Recognition of an acidic and aromatic surface by a nanobody

A surface that mixes carboxylates with aromatic rings and methionines poses a double problem. Its nonpolar groups reward burial, but a charged group covered along with them gives up water and needs a partner in return. The site in this case, formed from helices, strands and acidic loops, belonged to an Activator of Hsp90 ATPase homologue 1/2-like C-terminal domain-containing protein from Actinomycetes.

Target sequence: MTTTPSGFFQRRAEGPAVSFQRTFRAPAADVWDAITESDRLARWIGYWTGDPADGHVQFTMNAEGDENMTPARYDIRRCEPPTVLQVHTTDDFGTWDLIAELTEVEGVTTLTLSQIIDDVATIENTGPGWEYYLDRLVAAATGADPELIDFDDYYPAQQAYYLGIQQEVVDAG

Starting nanobody sequence: QVQLVESGGGLVQAGGSLRLSCAASGFTLSYRNSAWYRQAPGKEREWVAAIFPSGGRTKYADSVKGRFTISRDNAKNTVYLQMNSLKPEDTAVYYCYVKWMSQYWGQGTQVTVSA

In silico complex, binder last:
Amino acid sequence: MTTTPSGFFQRRAEGPAVSFQRTFRAPAADVWDAITESDRLARWIGYWTGDPADGHVQFTMNAEGDENMTPARYDIRRCEPPTVLQVHTTDDFGTWDLIAELTEVEGVTTLTLSQIIDDVATIENTGPGWEYYLDRLVAAATGADPELIDFDDYYPAQQAYYLGIQQEVVDAG
Amino acid sequence: QVQLVESGGGLVQAGGSLRLSCAASGFTLSYRNSAWYRQAPGKEREWVAAIFPSGGRTKYADSVKGRFTISRDNAKNTVYLQMNSLKPEDTAVYYCYVKWMSQYWGQGTQVTVSA
């Protein structure tokens, strides 16, 4: 089975980004809950613990229940419910700077997820990765089973597309 | 169920070599970042080497450059660390680490380098 990549290069005030869009026939508040409430987030990507009022949370991906997973600290840089969330973390492979934006028009909410690019070499796997997880979000939001979505349908199938995006980012710099 | 299983550790004389293996099950290793870390007794865990999905891209800590080589065999779903010219200061538990959006750690394998 093949999937159609749709991520795109976007020059933002925060830096060059790869952005992804999904639409939902739902109010922005419902989509916001799906991406911010820990139990809702856990249906498609992972869960967080701690107190957001501290300006950060501990995030754990829940891929297949791996007991050796280590929570990662995510700093909350912007939180303007129900429309803007920006979170940030750094690991040994680079920086994750993610901006989620919601716009509702006539009962349809568009989520735009942007990853600010620190190292262009990561685009070839982060692109298919976000296509995969955002399809899991859509599945969770529509009552389908996210576990039926198989990453092998996204990579290496989408690699060439995202190497093209990588070249766009390089050429723009 | 996602698992990472390290093997290949042991006791070796200074100047010798060992090859560590990290076999993954429950997910495909080829599209994820992989790394080796080590932890000596009483010390913090430290990064040793990394390999990226686009084959051939690797990074090494300064203390191991020229002596250690990280590699991946996608057909076996396995990451390797070839450790040459071993020194007593390389003695540690070596951990396999895999990351994209999920972070996975192996249970570790002991490497002991005697003087």
């Amino acid at each position: 089975m093949t999937t159609t990549p749709s991520g795109f290069f976007q020059r933002r005030a925060e830096g060059p980004a790869v952005s992804f869009q999904r639409t939902f026939r739902a109010p922005a508040a419902d989509v916001w809950d799906a991406i911010t409430e820990s139990d809702r987030l856990a249906r498609w990507i992972g869960y967080w613990t701690g107190d957001p009022a501290d300006g950060h949370v501990q995030f754990t991906m829940n891929a297949e229940g791996d007991e050796n997973m280590t929570p990662a600290r995510y700093d909350i840089r912007r939180c303007e419910p129900p429309t803007v969330l920006q979170v940030h973390t750094t690991d040994d492979f680079g920086t994750w700077d993610l901006i989620a934006e919601l716009t509702e028009v006539e009962g349809v909410t568009t989520l735009t997820l942007s990853q600010i690019i620190d190292d262009v070499a990561t685009i070839e796997n982060t692109g298919p990765g976000w296509e995969y997880y955002l399809d899991r979000l859509v599945a969770a939001a529509t009552g389908a089973d996210p576990e039926l979505i198989d990453f092998d349908d996204y990579y290496p199938a989408q690699q060439a597309y995202y190497l093209g995006i990588q070249q766009e980012v390089v050429d723009a710099g | 169920q996602v698992q990472l299983v390290e093997s290949g550790g042991g006791l070796v004389q200074a100047g010798g070599s060992l090859r560590l293996s990290c076999a993954a099950s429950g997910f495909t290793l080829s599209y994820r970042n992989s790394a080796w870390y080590r932890q000596a007794p009483g010390k913090e865990r430290e990064w040793v080497a990394a390999i990226f999905p686009s084959g051939g891209r690797t990074k090494y800590a300064d203390s191991v450059k020229g002596r250690f080589t990280i590699s991946r065999d996608n057909a076996k779903n396995t990451v390797y660390l070839q450790m040459n010219s071993l020194k007593p200061e390389d003695t540690a538990v070596y951990y396999c680490y895999v990351k994209w959006m999920s972070q996975y750690w192996g249970q570790g394998t002991q490497v002991t380098v005697s003087a």

Residues are numbered sequentially along each chain, without an antibody numbering scheme. All structures and outcomes were computed, and none was tested by experiment. Each design was made from, and compared with, the best one so far, called the reference. Mutations always refer to the binder.

Following the introduction of glutamate in place of Ser102, in CDR3, the complex showed impaired predicted binding. The serine had rested against the target's Met61, and the variant could not be placed reliably. A longer, charged side chain may have been awkward between that methionine and the target's acidic Glu64.

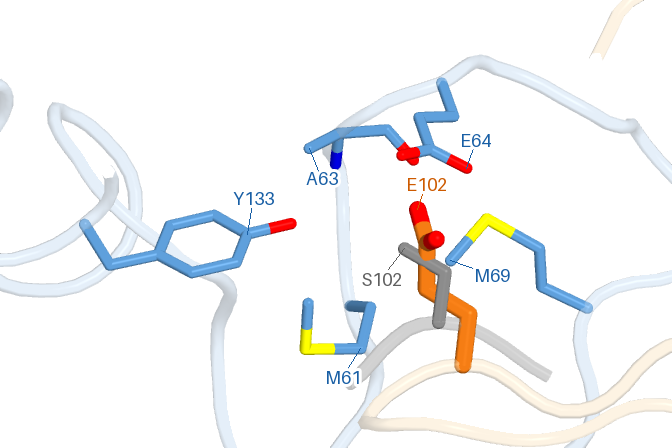
Glutamate in place of Ser102 near the target's Met61 and Glu64, with the old side chain gray, the new one orange and target residues blue. The close-ups each come from a single predicted structure, whose polar contacts are dashed; only those that persist from model to model count as bonds in the text.

Histidine in place of Asn33, with serine in place of Tyr104, led to a loss of predicted affinity. Asn33 in CDR1 had lain against the target's Phe93, and Tyr104 in CDR3 against its Met69. No dependable complex emerged, so either the added bulk or the missing ring could have been responsible.

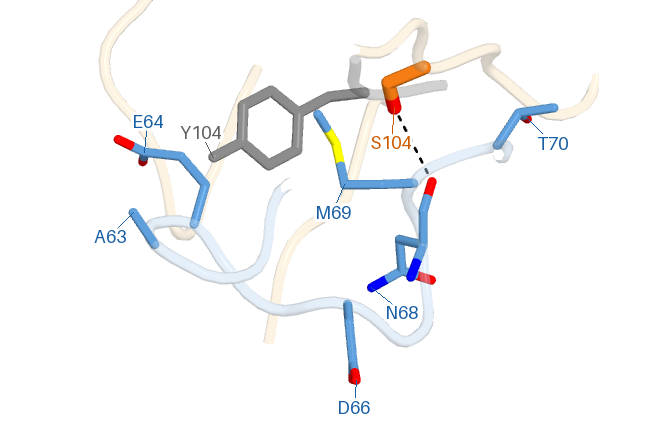
Serine in place of Tyr104, with the target's Glu64, Asn68 and Met69.

The prediction for arginine in place of Gln103 was, in a word, worse. This CDR3 glutamine had only grazed the target's Asn68, Met69, Thr70 and Ala72. The variant's binding mode was uncertain, and such light contacts did not explain the decline.

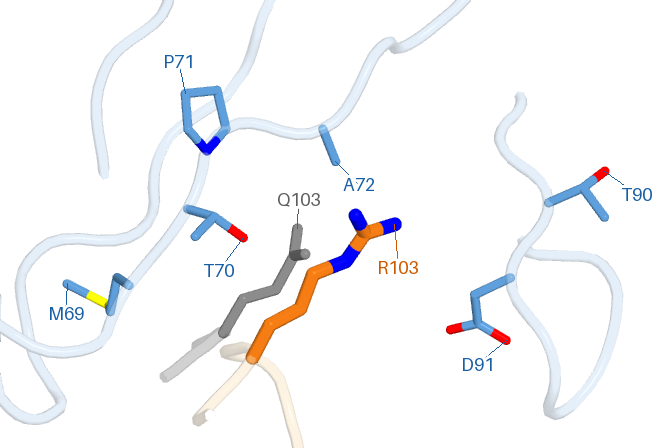
Arginine in place of Gln103, with the target's Thr70, Ala72 and Asp91.

The design with arginine in place of Lys99, glutamate in place of Ser102 and arginine in place of Gln103 was predicted to bind the target less well than the reference. Lys99 in CDR3 had formed a salt bridge with the target's Asp91. No reliable pose was found, and since the other two mutations had each been unfavorable alone, little was learned about position 99.

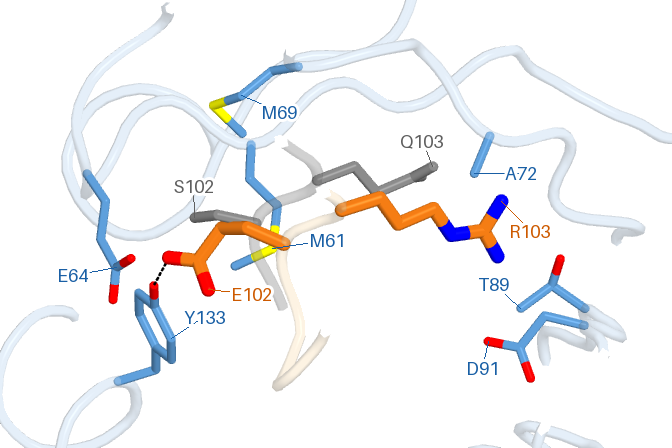
Glutamate in place of Ser102 and arginine in place of Gln103, with the target's Met61, Glu64 and Asp91.

With phenylalanine in place of Met101, the complex showed improved predicted binding. This CDR3 methionine had occupied a pocket lined by the target's Ile45, Met61, Trp96 and Trp130. The ring gave up Ile45, kept the others and reached the helical residues Thr126, Gly129 and Tyr133, while the binder's Trp100 relinquished Thr126. A flat, rigid group probably filled this aromatic pocket better than a flexible chain. CDR2 also gained contacts with the target's Ala121 and Glu124. This design became the reference.

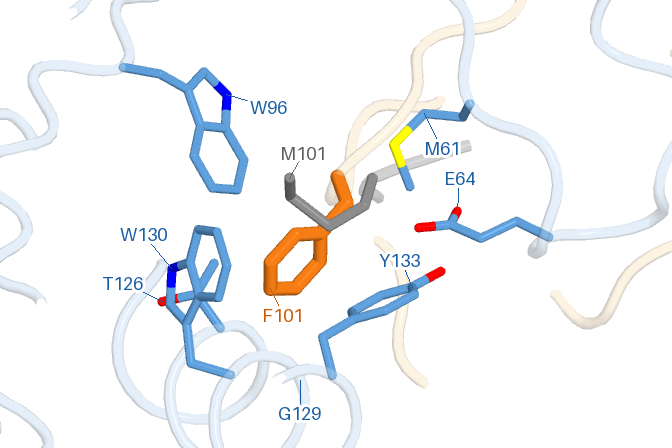
Phenylalanine in place of Met101, among the target's Met61, Trp96, Trp130 and Tyr133.

Combining valine in place of Phe52, asparagine in place of Phe101 and proline in place of Tyr104 brought a large loss of predicted affinity. Phe52 in CDR2 had covered the target's Ala121 and Thr122, Phe101 had filled the pocket, and Tyr104 had by now been hydrogen-bonded to the target's Glu64 backbone. Removing all these rings left no credible pose. A polar amide in the pocket was a plausible cause, though not an isolated one.

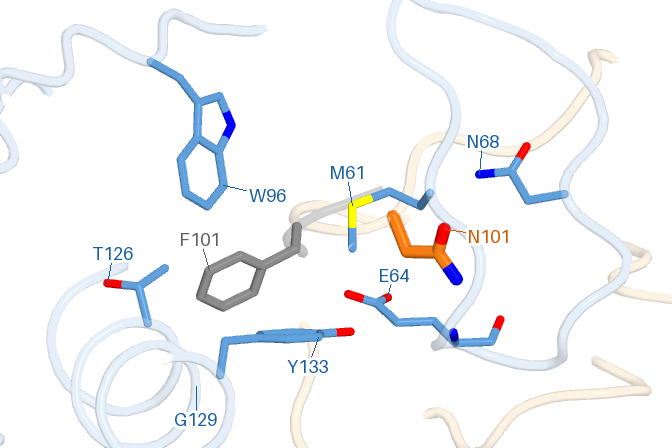
Asparagine in place of Phe101, laid onto the earlier design's pose, with the target's Met61, Trp96 and Tyr133.

For lysine in place of both Gly26 and Ser102, the computed verdict was worse. Position 26 in CDR1 made no lasting contact before or after. Ser102 had touched the target's Met61 and hydrogen-bonded to Glu64. Lys102 retained contact with both, reached Asn68 and bonded to the backbone of Ala63 and Gly65. These added contacts did not account for the result, which may have reflected the cost of confining a lysine or of losing the glycine.

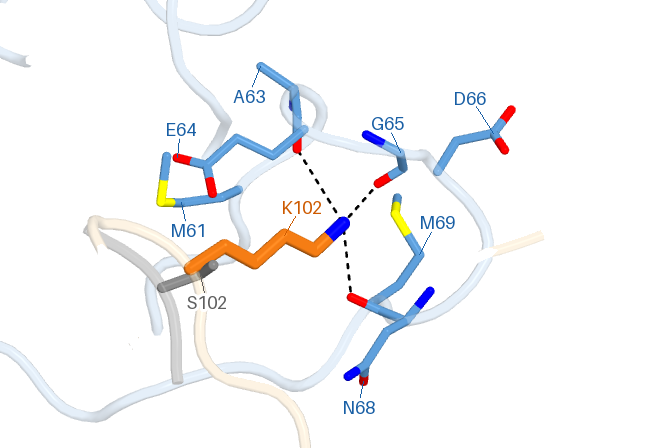
Lysine in place of Ser102, with the target's Met61, Ala63, Glu64 and Gly65.

Asparagine in place of Gly26, together with aspartate in place of Ser54, made a poorer predicted binder than the reference. Position 26 again stayed clear of the target. In CDR2, the backbone of Ser54 had hydrogen-bonded to the target's Glu124. Aspartate lost that bond and set its own carboxylate close to the glutamate, making repulsion a likely contributor.

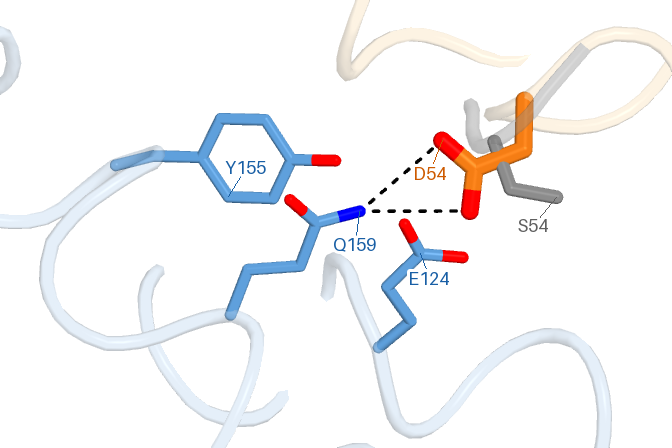
Aspartate in place of Ser54, beside the target's Glu124.

Following the introduction of asparagine in place of Gly26, aspartate in place of Tyr97 and tyrosine in place of Trp100, modelled binding was impaired. In CDR3, Tyr97 had packed against the target's Phe93, whereas aspartate put a like charge near its Asp92. Tyr100 kept the tryptophan's bond to the target's Asn125 backbone and added one to Gly129, but lost touch with Glu64 and Tyr133. Repulsion and reduced coverage could both have mattered, while Asn26 remained out of contact.

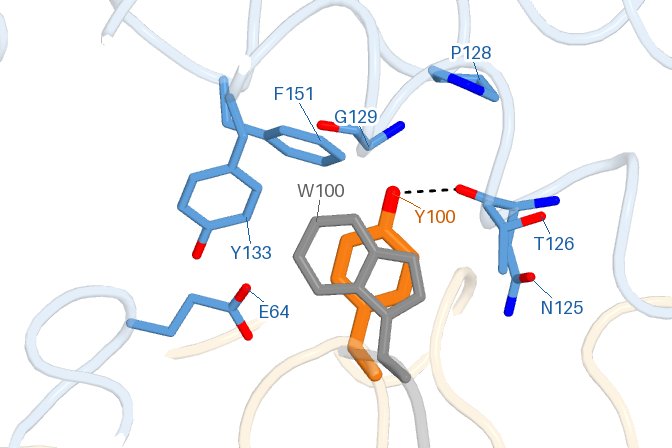
Tyrosine in place of Trp100, with the target's Asn125, Gly129, Tyr133 and Phe151.

Aspartate in place of Arg32 caused a large loss of predicted affinity. This CDR1 arginine had formed a salt bridge with the target's Glu64, and the aspartate found no steady partner. The whole binder shifted, losing contacts with the target's Ala121, Glu124 and Asn125 and picking up others with Met61, Asp92 and Pro156. The ion pair had apparently helped to fix the nanobody's orientation.

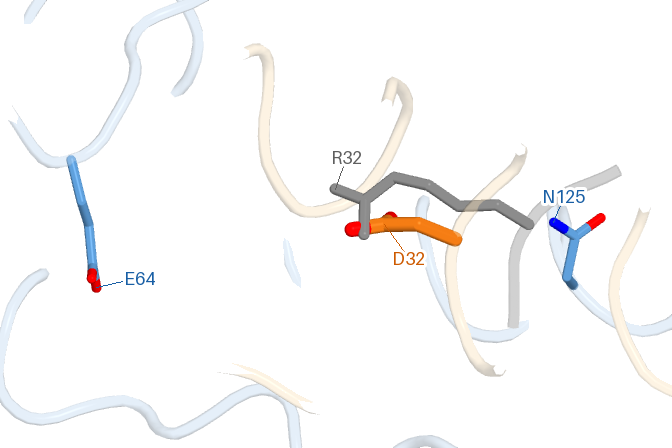
Aspartate in place of Arg32, with the target's Glu64 and Asn125.

Aspartate in place of Asn33 and alanine in place of Pro53 together came out worse in the prediction. Asn33 had hydrogen-bonded to the target's Asn125, while the aspartate merely lay against Phe93. Pro53 in CDR2 had packed against the target's Glu124 and Asn125, but alanine scarcely reached the latter. Neighboring contacts were also rearranged. Both mutations loosened the hold on Asn125, which may explain the outcome.

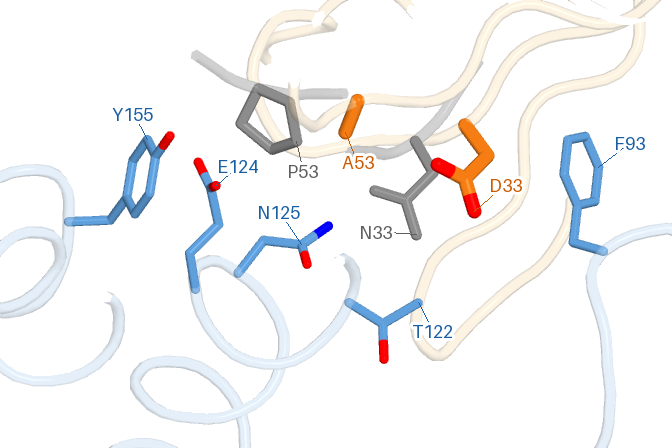
Aspartate in place of Asn33 and alanine in place of Pro53, with the target's Phe93, Glu124 and Asn125.

The design carrying isoleucine in place of Phe52, leucine in place of Ser54 and tyrosine in place of Gln103 was expected to bind far less well than the reference. It removed the ring lying on the target's Ala121 and Thr122, put a hydrocarbon beside Glu124 and enlarged a residue that had only brushed Asn68. Without a trustworthy pose, these effects could not be separated.

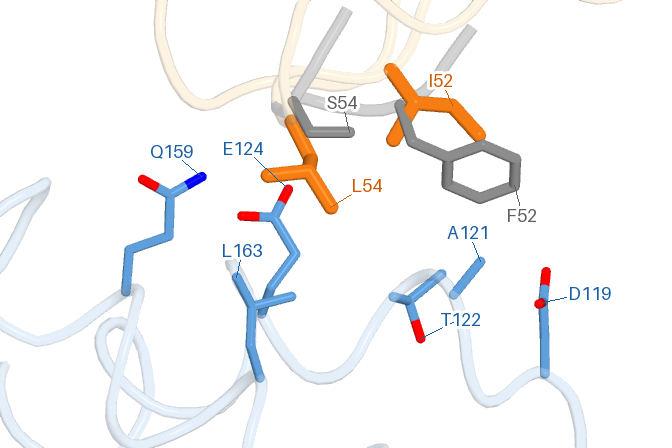
Leucine in place of Ser54 and isoleucine in place of Phe52, with the target's Ala121, Thr122 and Glu124.

With tryptophan in place of Phe101, predicted binding was severely impaired. Phenylalanine had fitted among the target's Met61, Trp96, Trp130 and Tyr133, but the variant yielded no convincing complex. The indole was probably too large, suggesting that the pocket selected for size as well as aromatic character.

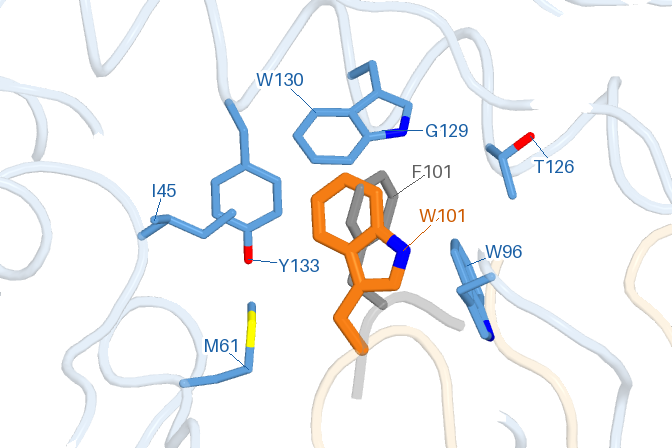
Tryptophan in place of Phe101, among the target's Met61, Trp96, Trp130 and Tyr133.

Tryptophan in place of Phe52, with phenylalanine in place of Tyr104, gave a gain in predicted affinity. Trp52 kept the contact with the target's Ala121 and exchanged Thr122 for Phe93. Phe104 settled on the target's Met69, leaving Asn68 and the tyrosine's bond to the Glu64 backbone. Better nonpolar packing at either position may have outweighed the loss of that bond and of a salt bridge between the binder's Lys59 and the target's Asp119. Both mutations passed into the new reference.

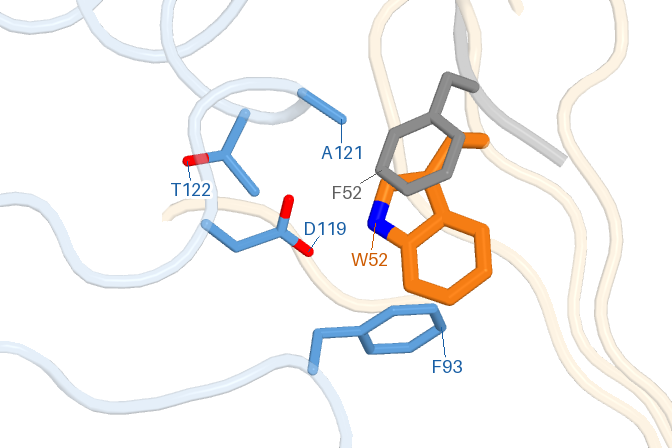
Tryptophan in place of Phe52, with the target's Phe93, Asp119 and Ala121.

For proline in place of Ala35 and arginine in place of Pro53, the computed verdict was far worse. Ala35, at the end of CDR1, had touched the target's Phe93, and Pro53 its Asn125. The variant had no well-defined pose. Proline, lacking an amide hydrogen, may have disturbed the binder's strand, or arginine may have crowded the interface.

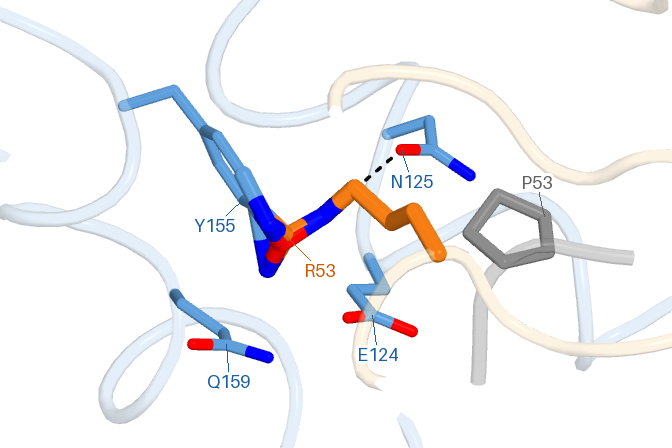
Arginine in place of Pro53, with the target's Glu124, Asn125 and Tyr155.

Isoleucine in place of Tyr31 and glutamine in place of Tyr97 made a weaker predicted binder than the reference. In CDR1, Ile31 preserved the tyrosine's backbone bond to the target's Asn125 and its contacts with Phe151 and Tyr155. Gln97, however, hardly reached the target's Phe93. That lost packing was the more visible defect, although a branched chain at 31 may also have been a poor substitute for a ring.

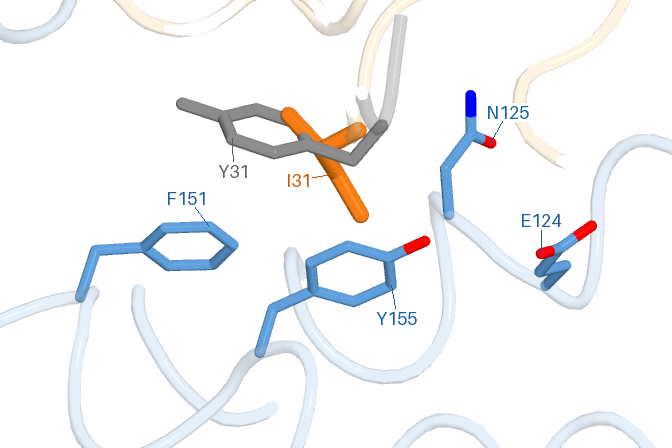
Isoleucine in place of Tyr31, with the target's Asn125, Phe151 and Tyr155.

Following the introduction of serine in place of Pro53, arginine in place of Lys99 and arginine in place of Gln103, the complex showed improved predicted binding. Ser53 turned a packing contact with the target's Asn125 into a hydrogen bond. Arg99 kept the salt bridge to Asp91 and the contact with Phe93, and extended to Trp96. Where glutamine had only skimmed the target, Arg103 paired its backbone with that of Thr70, lay against Ala72 and Asp91, and bonded to Thr89 and the Thr90 backbone. The binder's Tyr97 also gained a bond to Asp91. Arg103 alone had been unfavorable in the starting design, so its fit probably depended on the other substitutions. All three mutations entered the reference.

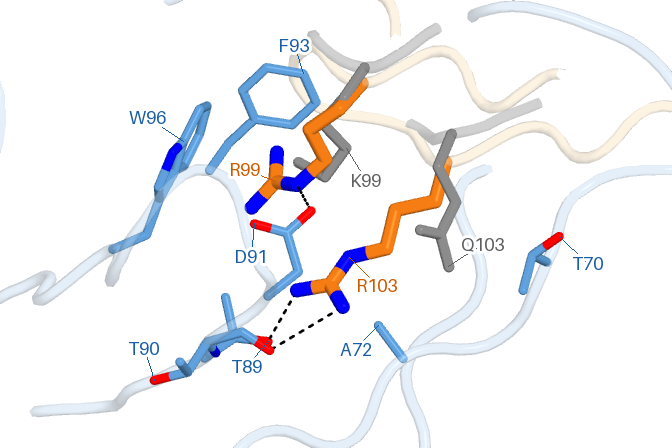
Arginine in place of both Gln103 and Lys99, with the target's Thr70, Thr89, Asp91 and Trp96.

Isoleucine in place of Phe101 produced a large loss of predicted affinity. It still touched most of the pocket, but not the target's Thr126. Nearby, the binder's Trp100 lost a hydrogen bond to Asn125, and Arg103 its backbone pairing with Thr70. The smaller, branched side chain seemed to fill the pocket poorly and unsettle the rest of CDR3.

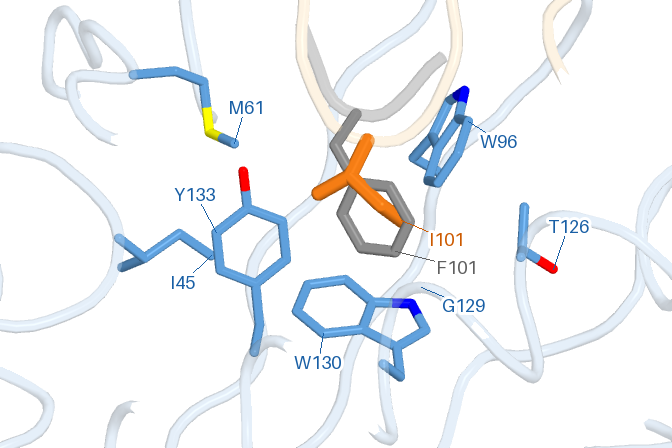
Isoleucine in place of Phe101, among the target's Met61, Trp96, Thr126 and Trp130.

The best design overall therefore carried Trp52, Ser53, Arg99, Phe101, Arg103 and Phe104. It was predicted to bind far better than the starting nanobody, with a confidently modelled interface.

Final sequence: QVQLVESGGGLVQAGGSLRLSCAASGFTLSYRNSAWYRQAPGKEREWVAAIWSSGGRTKYADSVKGRFTISRDNAKNTVYLQMNSLKPEDTAVYYCYVRWFSRFWGQGTQVTVSA

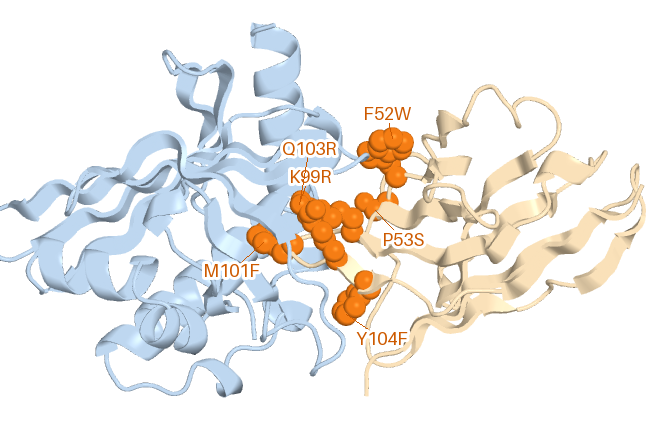
The whole final complex, with the target pale blue, the binder pale orange and side chains that differ from the start as orange spheres.

The predictions favored, most clearly, phenylalanine at binder position 101, in the pocket formed by the target's Met61, Trp96, Trp130 and Tyr133. Methionine, isoleucine and tryptophan all fared less well. Around it they favored aromatic side chains: Trp52 and Tyr97 against the target's Phe93, Tyr31 and Trp100 near its Asn125 and Phe151, and Phe104 on its Met69. These preferences came from combined mutations and were less certain.

At the polar rim, the predictions favored the binder's Arg32 opposite Glu64, arginines at 99 and 103 near Asp91 when introduced along with Ser53, and small hydrogen-bonding residues at 33, 53, 54 and 102. They disfavored new carboxylates beside the target's Glu64, Asp92 or Glu124, and the replacement of interface rings by aliphatic or small polar groups. Added positive charge was not enough in itself, and appeared useful only where the side chain had room and specific partners.